Side-chain swaps in a minibinder against a DUF1819 family protein

The starting design was a 77-residue minibinder that laid two helices against a DUF1819 family protein from Deinococcaceae. All structures and outcomes here were computed predictions, judged at the interface, and none was measured.

Target sequence: MASSSTVHDSRTLMVEDLQRLLDAVPEGGRQAYHHAIVEDNLLLKKTTRTRKVSWKYLQRLYGFDDPAYTRLNRLYHAHPGALPLLALLIGLTRDHIMHATAEFILPQPYGSVVDLPSLKAWMSQYWGDTRTETSRHAIAQRVLSSWAQSGHLKGIKTKRRIRVAPSPEAVAFALYLGHQEGARGLLLYQTVYARALDASEGELDELAYQASTLGQLKYRRIADVLEITFPEP

Starting binder: MKEEYTKKDLQKINQGLKIIFRGARKLRLEYDRIRRKVLALLMSPEPVDQEKAREIEEEFLKLKKEFEEEQKRRKRR

Backbone model:
């Protein structure tokens, strides 16, 4: 099986499964997660095959060995309510379809219907995908589910764009990811990670300052000169 | 020299950008900048702006060259 840059060929963000891992294995660790999923059946899957496949896709999406995941784990335990946004943010770094569809989802007006035909049309025009119609349909369904799991869409049959409410932990993580990619100063508020938080630059700046008082980043600002750093513990 | 750019040409650039997404995290800021310009033309109901498309292709080719240089450095390790 060729490696995929997206889990959405078969899975979604799997936020509920991720939360079970974070709660049951608070220290984290790739081997401990593998044992919890495959041997202990923490995720309550019916067959051993499903347990192993679930492990494969969760590891692919989240990168349990990566420093970014270690930071997500720490921020989750500081504020568990941040998880839907934390999961989306790391997914934007690792899953090309989530990253690409952010440009379709995020600009949608709050309250508007975001339906499957519109997403499928966007994906066809944007990607020129050679996949079958059945495959494109299934992927689009999973993408809508993932954007609902992140909190950007609400509804079961009819999904509507809603405004998320970021916490300081979500802002700290978004800024960390942009910083890892080279964004500095006010550009940190203009990355896809910052845009995913549905907040104005002023709101992001206020939450960044709050994150600094919680030790989640180092914040310095004089007028329009902003410096945010992420000292290692 | 390309005589006229179409949306099919922009879609080909998007396919090339997808490869770069996975392979070069350090290049993500430039990737996102180029991708947003491509999306603006693809999603517009207007005919493809030829000057903007030419600029996008130039930017994409520079990014592609930088990506290929980065991949060569990694293989030498």
């Amino acid at each position: 099986m060729a490696s995929s840059s997206t889990v959405h060929d078969s899975r979604t963000l799997m936020v509920e499964d991720l939360q079970r891992l974070l709660d049951a294995v608070p220290e984290g660790g790739r081997q401990a997660y593998h044992h919890a999923i495959v041997e202990d059946n923490l995720l309550l899957k019916k067959t051993t095959r499903t347990r192993k496949v679930s492990w494969k896709y969760l590891q692919r999406l989240y990168g349990f060995d990566d420093p970014a995941y270690t930071r997500l784990n720490r921020l989750y335990h500081a504020h568990p309510g941040a998880l839907p946004l934390l999961a989306l943010l790391i997914g934007l770094t690792r899953d090309h379809i989530m990253h690409a569809t952010a440009e379709f989802i995020l600009p949608q007006p709050y309250g508007s219907v975001v339906d499957l035909p519109s997403l499928k049309a966007w994906m066809s025009q944007y990607w020129g995908d050679t996949r079958t119609e059945t495959s494109r349909h299934a992927i689009a369904q999973r993408v809508l589910s993932s954007w609902a799991q992140s909190g950007h869409l609400k509804g079961i049959k009819t999904k509507r764009r809603i405004r998320v409410a970021p916490s300081p932990e979500a802002v700290a993580f978004a800024l960390y990811l942009g910083h890892q990619e080279g964004a500095r100063g006010l550009l940190l508020y203009q990355t896809v990670y910052a845009r995913a938080l549905d907040a104005s630059e002023g709101e992001l700046d206020e939450l960044a300052y709050q994150a600094s008082t919680l030790g989640q980043l180092k914040y310095r600002r004089i007028a329009d000169v902003l410096e945010i750093t992420f000292p290692e513990p | 020299m390309k005589e006229e750019y179409t949306k099919k040409d922009l879609q080909k650039i998007n396919q090339g950008l997808k490869i770069i997404f996975r392979g070069a995290r350090k290049l993500r800021l430039e990737y996102d900048r180029i991708r947003r310009k491509v999306l603006a033309l693809l999603m517009s109901p207007e005919p493809v702006d030829q000057e903007k498309a030419r600029e996008i292709e130039e930017e994409f080719l520079k990014l592609k060259k930088e990506f290929e240089e980065e991949q060569k450095r990694r293989k030498r390790r």

On the binder's first helix, Gln11 and Gln15 hydrogen-bonded to the target backbone at Gln125 and Trp127, while Phe21 rested against target Asp95, His96 and His99. The second helix ran from binder Arg28 and Leu29, beside target Glu181, to binder Met43, beside target Trp122.

The first step, K18H+R22E on the first helix, was predicted to benefit binding and became the baseline. Binder His18 lay against target His96, as the lysine had. Glu22 stayed against target Ser5, with its backbone hydrogen-bond partner shifting from Ser4 to Ser5. Binder Gln11 also gained a hydrogen bond to the target's Ser124 backbone and contact with Trp127 and Gly128. Neither swap could be credited alone.

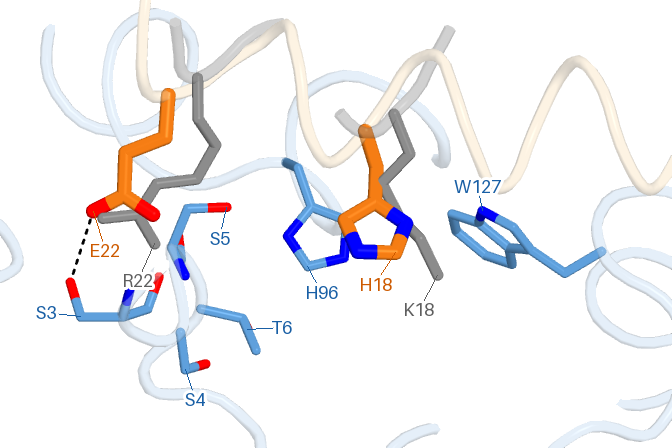
K18H+R22E near target Ser4, Ser5 and His96, with old side chains gray, new ones orange and target residues blue. Here and below, any dashes link polar atoms that lie close in one sampled model; only those that persist from model to model count as bonds in the text.

Variant Q11R+M43A had far lower predicted affinity than the baseline and could not be placed reliably. Binder Gln11 had bonded to the target backbone at Ser124 and Gln125, and Met43 had covered target Trp122, Gln125 and Tyr126. A longer, charged arginine might disrupt the bonding, and alanine would remove most of the packing, but the effects could not be separated.

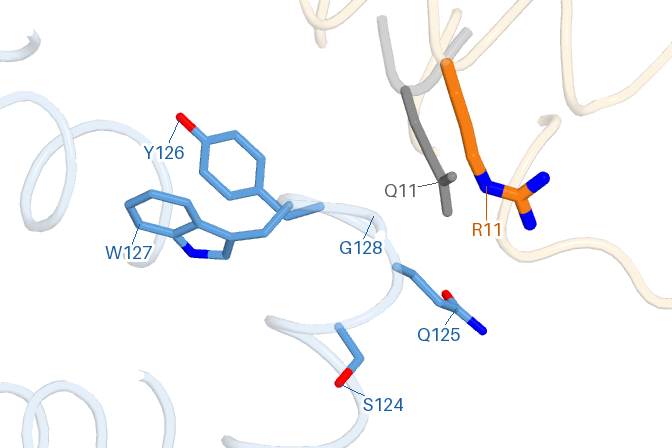
Q11R beside the target stretch from Ser124 to Gly128.

I read the prediction for M43W as a large loss for binding. No dependable pose emerged. The flexible methionine had fitted against target Trp122, Gln125 and Tyr126, a surface that a rigid indole may follow less easily.

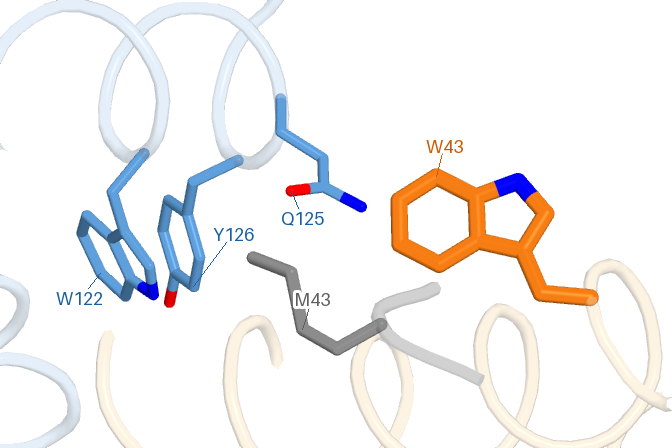
M43W laid onto the earlier pose, with target Trp122, Gln125 and Tyr126.

With R28I, modelled association seemed to deteriorate sharply. Binder Arg28 had made a salt bridge to target Glu181 and a hydrogen bond to the Thr93 backbone. Short, nonpolar isoleucine can make neither, which may be why the variant found no convincing position.

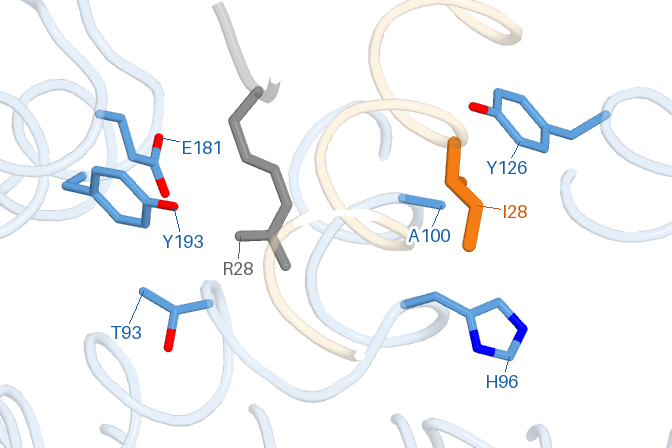
R28I overlaid on the earlier pose, near target Thr93, Glu181 and Tyr193.

Applied to the same baseline, R28H was predicted to be strongly detrimental to binding. Its placement was also uncertain. Histidine is polar but shorter than arginine and mostly neutral, so linking target Thr93 and Glu181 probably took reach and charge as well as polarity.

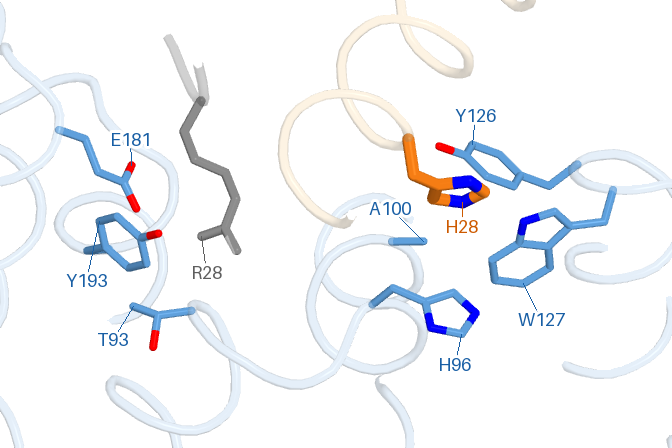
R28H overlaid on the earlier pose, near target Thr93, His96 and Glu181.

For D32Q, computed affinity was far below the baseline, with no trustworthy pose. Binder Asp32, on the second helix, had hydrogen-bonded to target His99 while sitting near the like charge of Glu181. An amide should ease that repulsion, so I inferred that the short carboxylate's fit to the histidine mattered more.

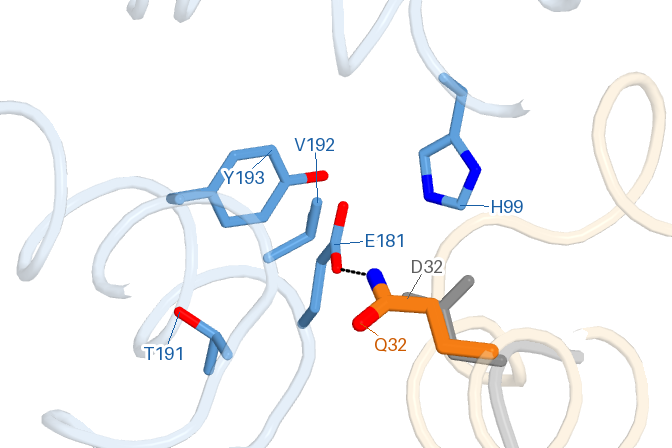
D32Q with target His99, Glu181 and Tyr193.

As I saw it, R25Y was a large predicted loss for binding. Arg25, in the binder's loop, had only grazed target Thr93 and Glu181. Tyrosine settled against Thr93, but binder Gln11 lost its bond to the target's Ser124 backbone. Removing a positive charge near Glu181 may have cost more than the ring supplied.

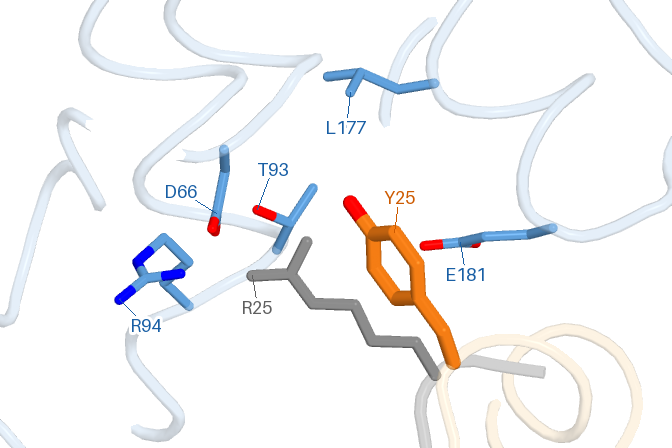
R25Y beside target Thr93, Arg94 and Glu181.

With R36Y, association appeared to weaken greatly in the model, and the pose was unresolved. In this baseline, Arg36 on the binder's second helix was notable only for lying near the like charge of target Arg195. That contact did not explain the result.

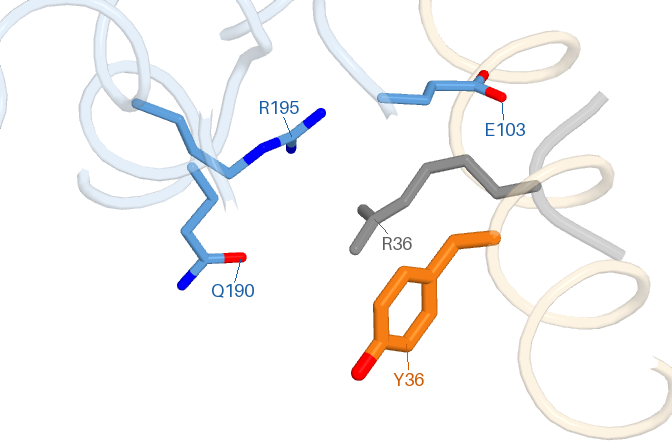
R36Y among target Glu103, Gln190 and Arg195.

The swap L39D was predicted to harm binding severely and gave no reliable complex. Binder Leu39, on the second helix, had nestled against target Glu103, Trp122 and Tyr126. Aspartate would replace nonpolar surface with a charge that is costly to bury and likely to repel Glu103.

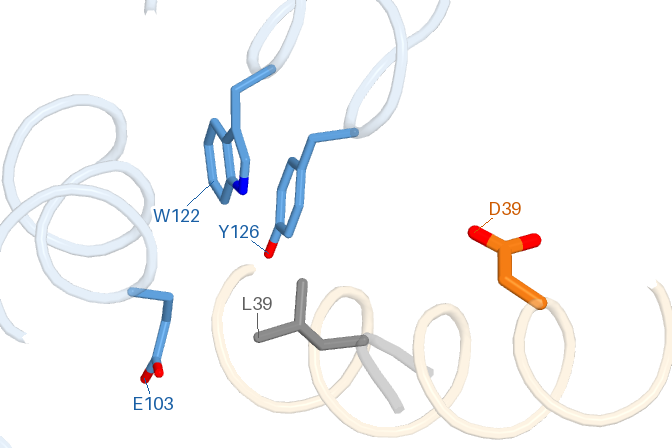
L39D laid onto the earlier pose, with target Glu103, Trp122 and Tyr126.

Variant F21Y came out far lower in predicted affinity, without a credible pose. Binder Phe21 had been fitted against the target stretch from Thr93 to His96, along with His99. Tyrosine adds only a hydroxyl, which suggested little room or no suitable partner for a polar group at the ring's tip.

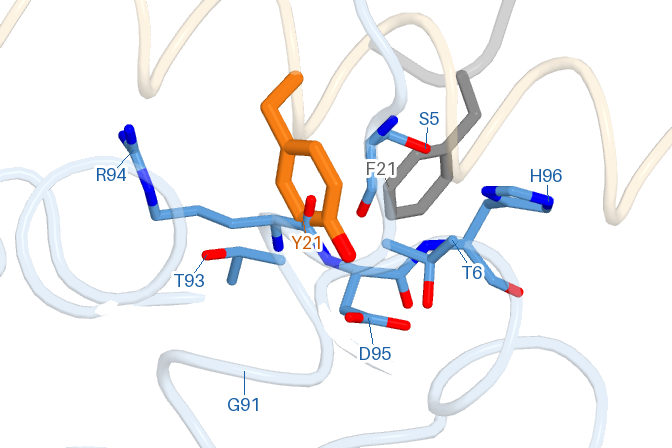
F21Y superimposed on the earlier pose, near target Thr93, Arg94, Asp95 and His96.

I took F21S to be a major loss for modelled binding. Its position on the target was doubtful. Small, polar serine could hardly cover the surface that phenylalanine had occupied between target Thr93 and His99.

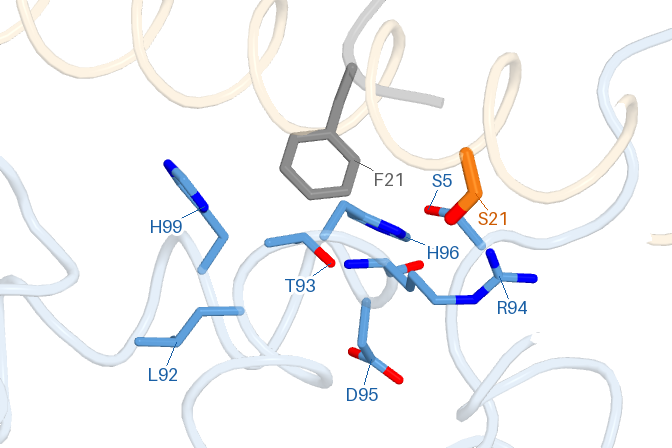
F21S superimposed on the earlier pose, near target Thr93, His96 and His99.

With F21L, predicted association fell away steeply, again without a settled pose. Leucine kept the position nonpolar, so hydrophobicity alone seemed insufficient. The patch around target His96 probably suited the size and flat face of a phenyl ring.

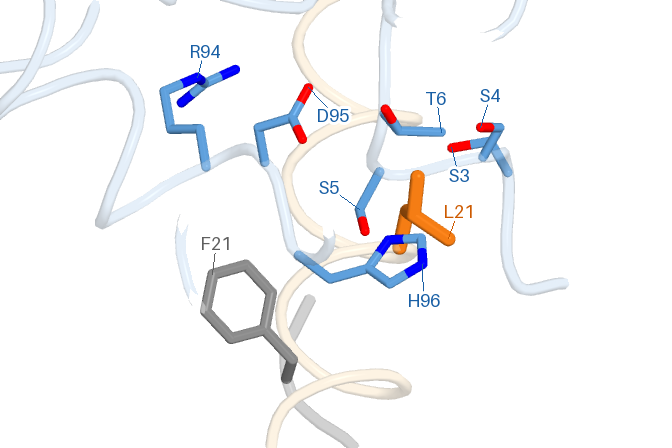
F21L superimposed on the earlier pose, near target Ser5, Arg94 and His96.

In the binder's loop, R25H was predicted to be detrimental to binding. Where arginine had made only glancing contact, histidine leaned on target Thr93 and hydrogen-bonded to Glu181, and binder Ile19 reached target Met1. As with tyrosine, however, the positive charge was largely gone and binder Gln11 lost its bond to target Ser124. Either change might have outweighed the new contacts.

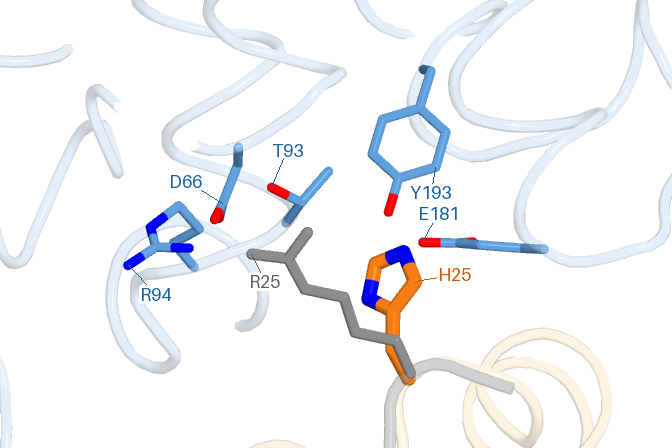
R25H beside target Thr93, Glu181 and Tyr193.

Variant R35E had higher computed affinity and joined K18H+R22E in the baseline. Arg35, on the binder's second helix, had hydrogen-bonded to target His99 and formed a salt bridge with Glu103. Glutamate gave up both and put a like charge near Glu103, but kept contact with target Tyr126 and added a hydrogen bond to it. That bond may have helped, although the contacts did not fully explain the gain.

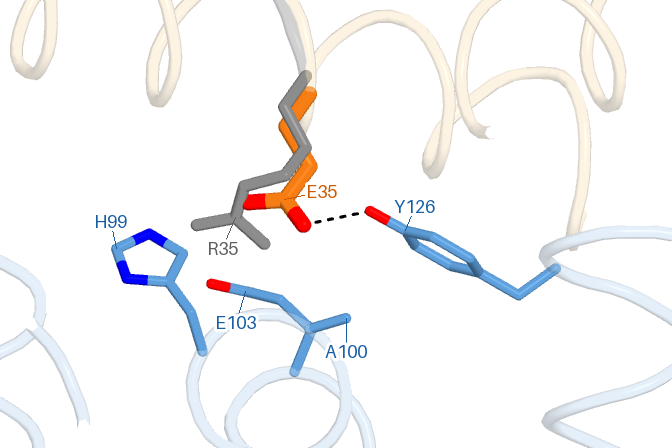
R35E among target His99, Glu103 and Tyr126.

On this new baseline, I read M43W as a predicted loss for binding, milder than before. This time a pose was available. Tryptophan kept methionine's contacts with target Trp122 and Gln125 but missed Tyr126, and binder Leu42 also lost touch with that tyrosine. The bulky ring may have held this part of the helix away from it.

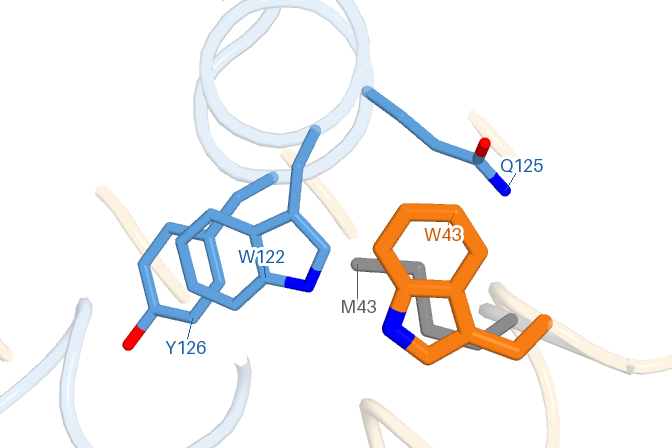
M43W against target Trp122, Gln125 and Tyr126.

With E22R, modelled association seemed to improve, and this return to the original residue was carried forward. Binder Arg22 rested on target Ser5 without the backbone hydrogen bond that glutamate had made, so the contacts offered no clear reason. The result hinted that K18H had driven the first step's gain, though R35E had since changed the background.

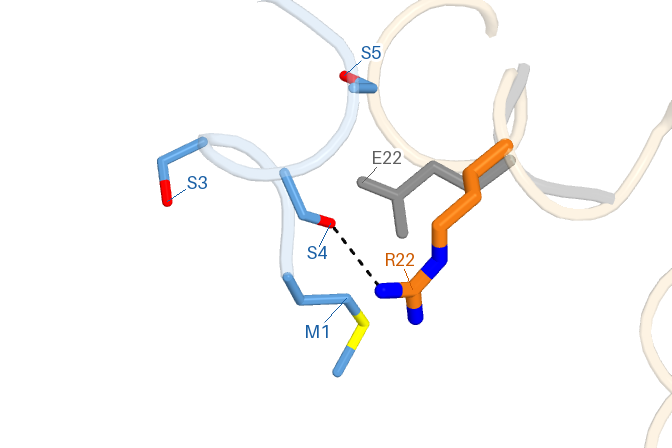
E22R near target Met1, Ser3, Ser4 and Ser5.

Applied to that baseline, F21W was predicted to be unfavorable for binding. Tryptophan touched the same target residues as phenylalanine, and binder Arg22 picked up target Ser4. Farther along the helix, binder Gln11 lost its bond to target Ser124 and its contact with Gln125 and Gly128. The larger ring apparently fitted locally at some cost to the seating of the helix.

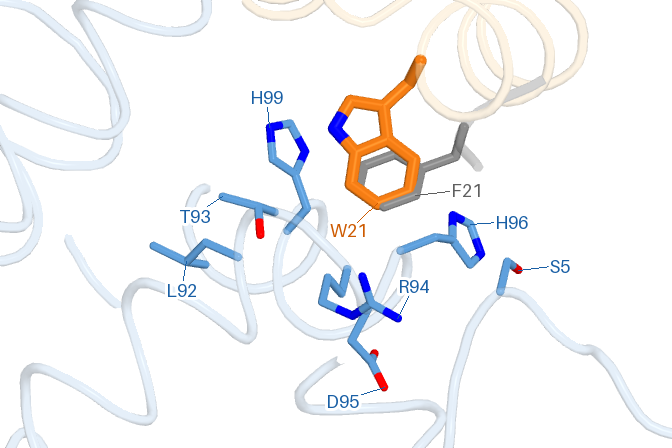
F21W with target Thr93, Arg94, Asp95, His96 and His99.

For F21K+L39M, predicted affinity was far below the baseline. Binder Lys21 merely brushed target His99 and Tyr126, leaving most of the phenylalanine's patch. Met39 kept target Tyr126 and traded Glu103 for Trp122 and Gln125. Binder His18, Arg28 and Asp32 gained contacts with target Tyr126, Tyr193 and His99 respectively, while Gln11 lost its bond to target Ser124 and its packing against Gln125 and Trp127. Earlier swaps made the missing ring a likely cause, but neither change was tested alone.

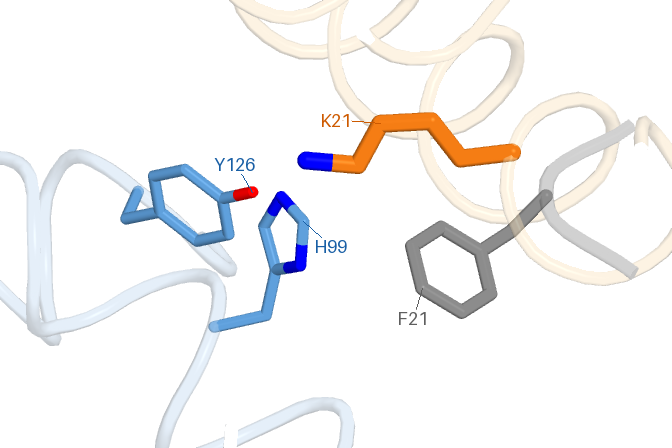
F21K with the old binder laid onto the new pose, near target His99 and Tyr126.

The best design overall was the baseline left by E22R, differing from the start by K18H+R35E. It was predicted to bind far better than the starting design, with a confidently modelled interface.

Final binder: MKEEYTKKDLQKINQGLHIIFRGARKLRLEYDRIERKVLALLMSPEPVDQEKAREIEEEFLKLKKEFEEEQKRRKRR

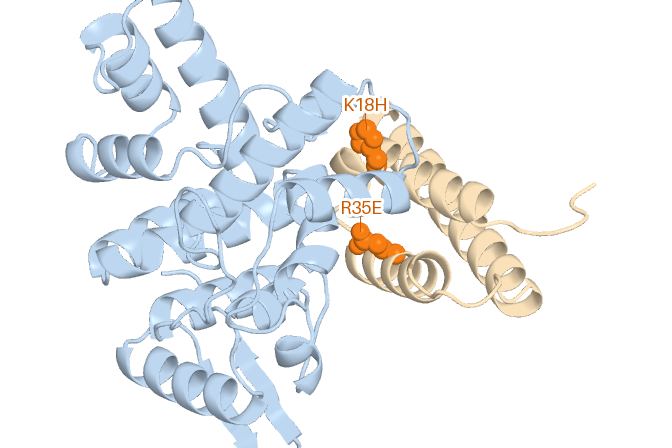
The whole final complex, with the target pale blue, the binder pale orange and the K18H+R35E side chains as orange spheres.

For this target, the predictions favored phenylalanine at binder position 21, against target Thr93 to His96 and His99. Around it they favored a long cation, Arg28, reaching target Thr93 and Glu181, and a short acid, Asp32, bonding to target His99. The best design also paired binder His18 with target His96 through a hydrogen bond. Around target Trp122 to Gly128, the preferred binder offered amides at Gln11, Asn14 and Gln15 for backbone hydrogen bonds, Glu35 as a partner for target Tyr126, and aliphatic packing from Leu39, Leu42 and Met43, although positions 14, 15 and 42 were never varied. Arginine was preferred at binder positions 22, 25 and 36, the latter two ending in salt bridges to target Glu181 and Glu103.

The predictions argued against smaller, larger or more polar residues at binder position 21, shorter uncharged ones at 28, an acid at 39 and tryptophan at 43. They also disfavored removing the apparent charge repulsions with D32Q or R36Y, and swaps that gained local contacts while loosening binder Gln11 from the target backbone.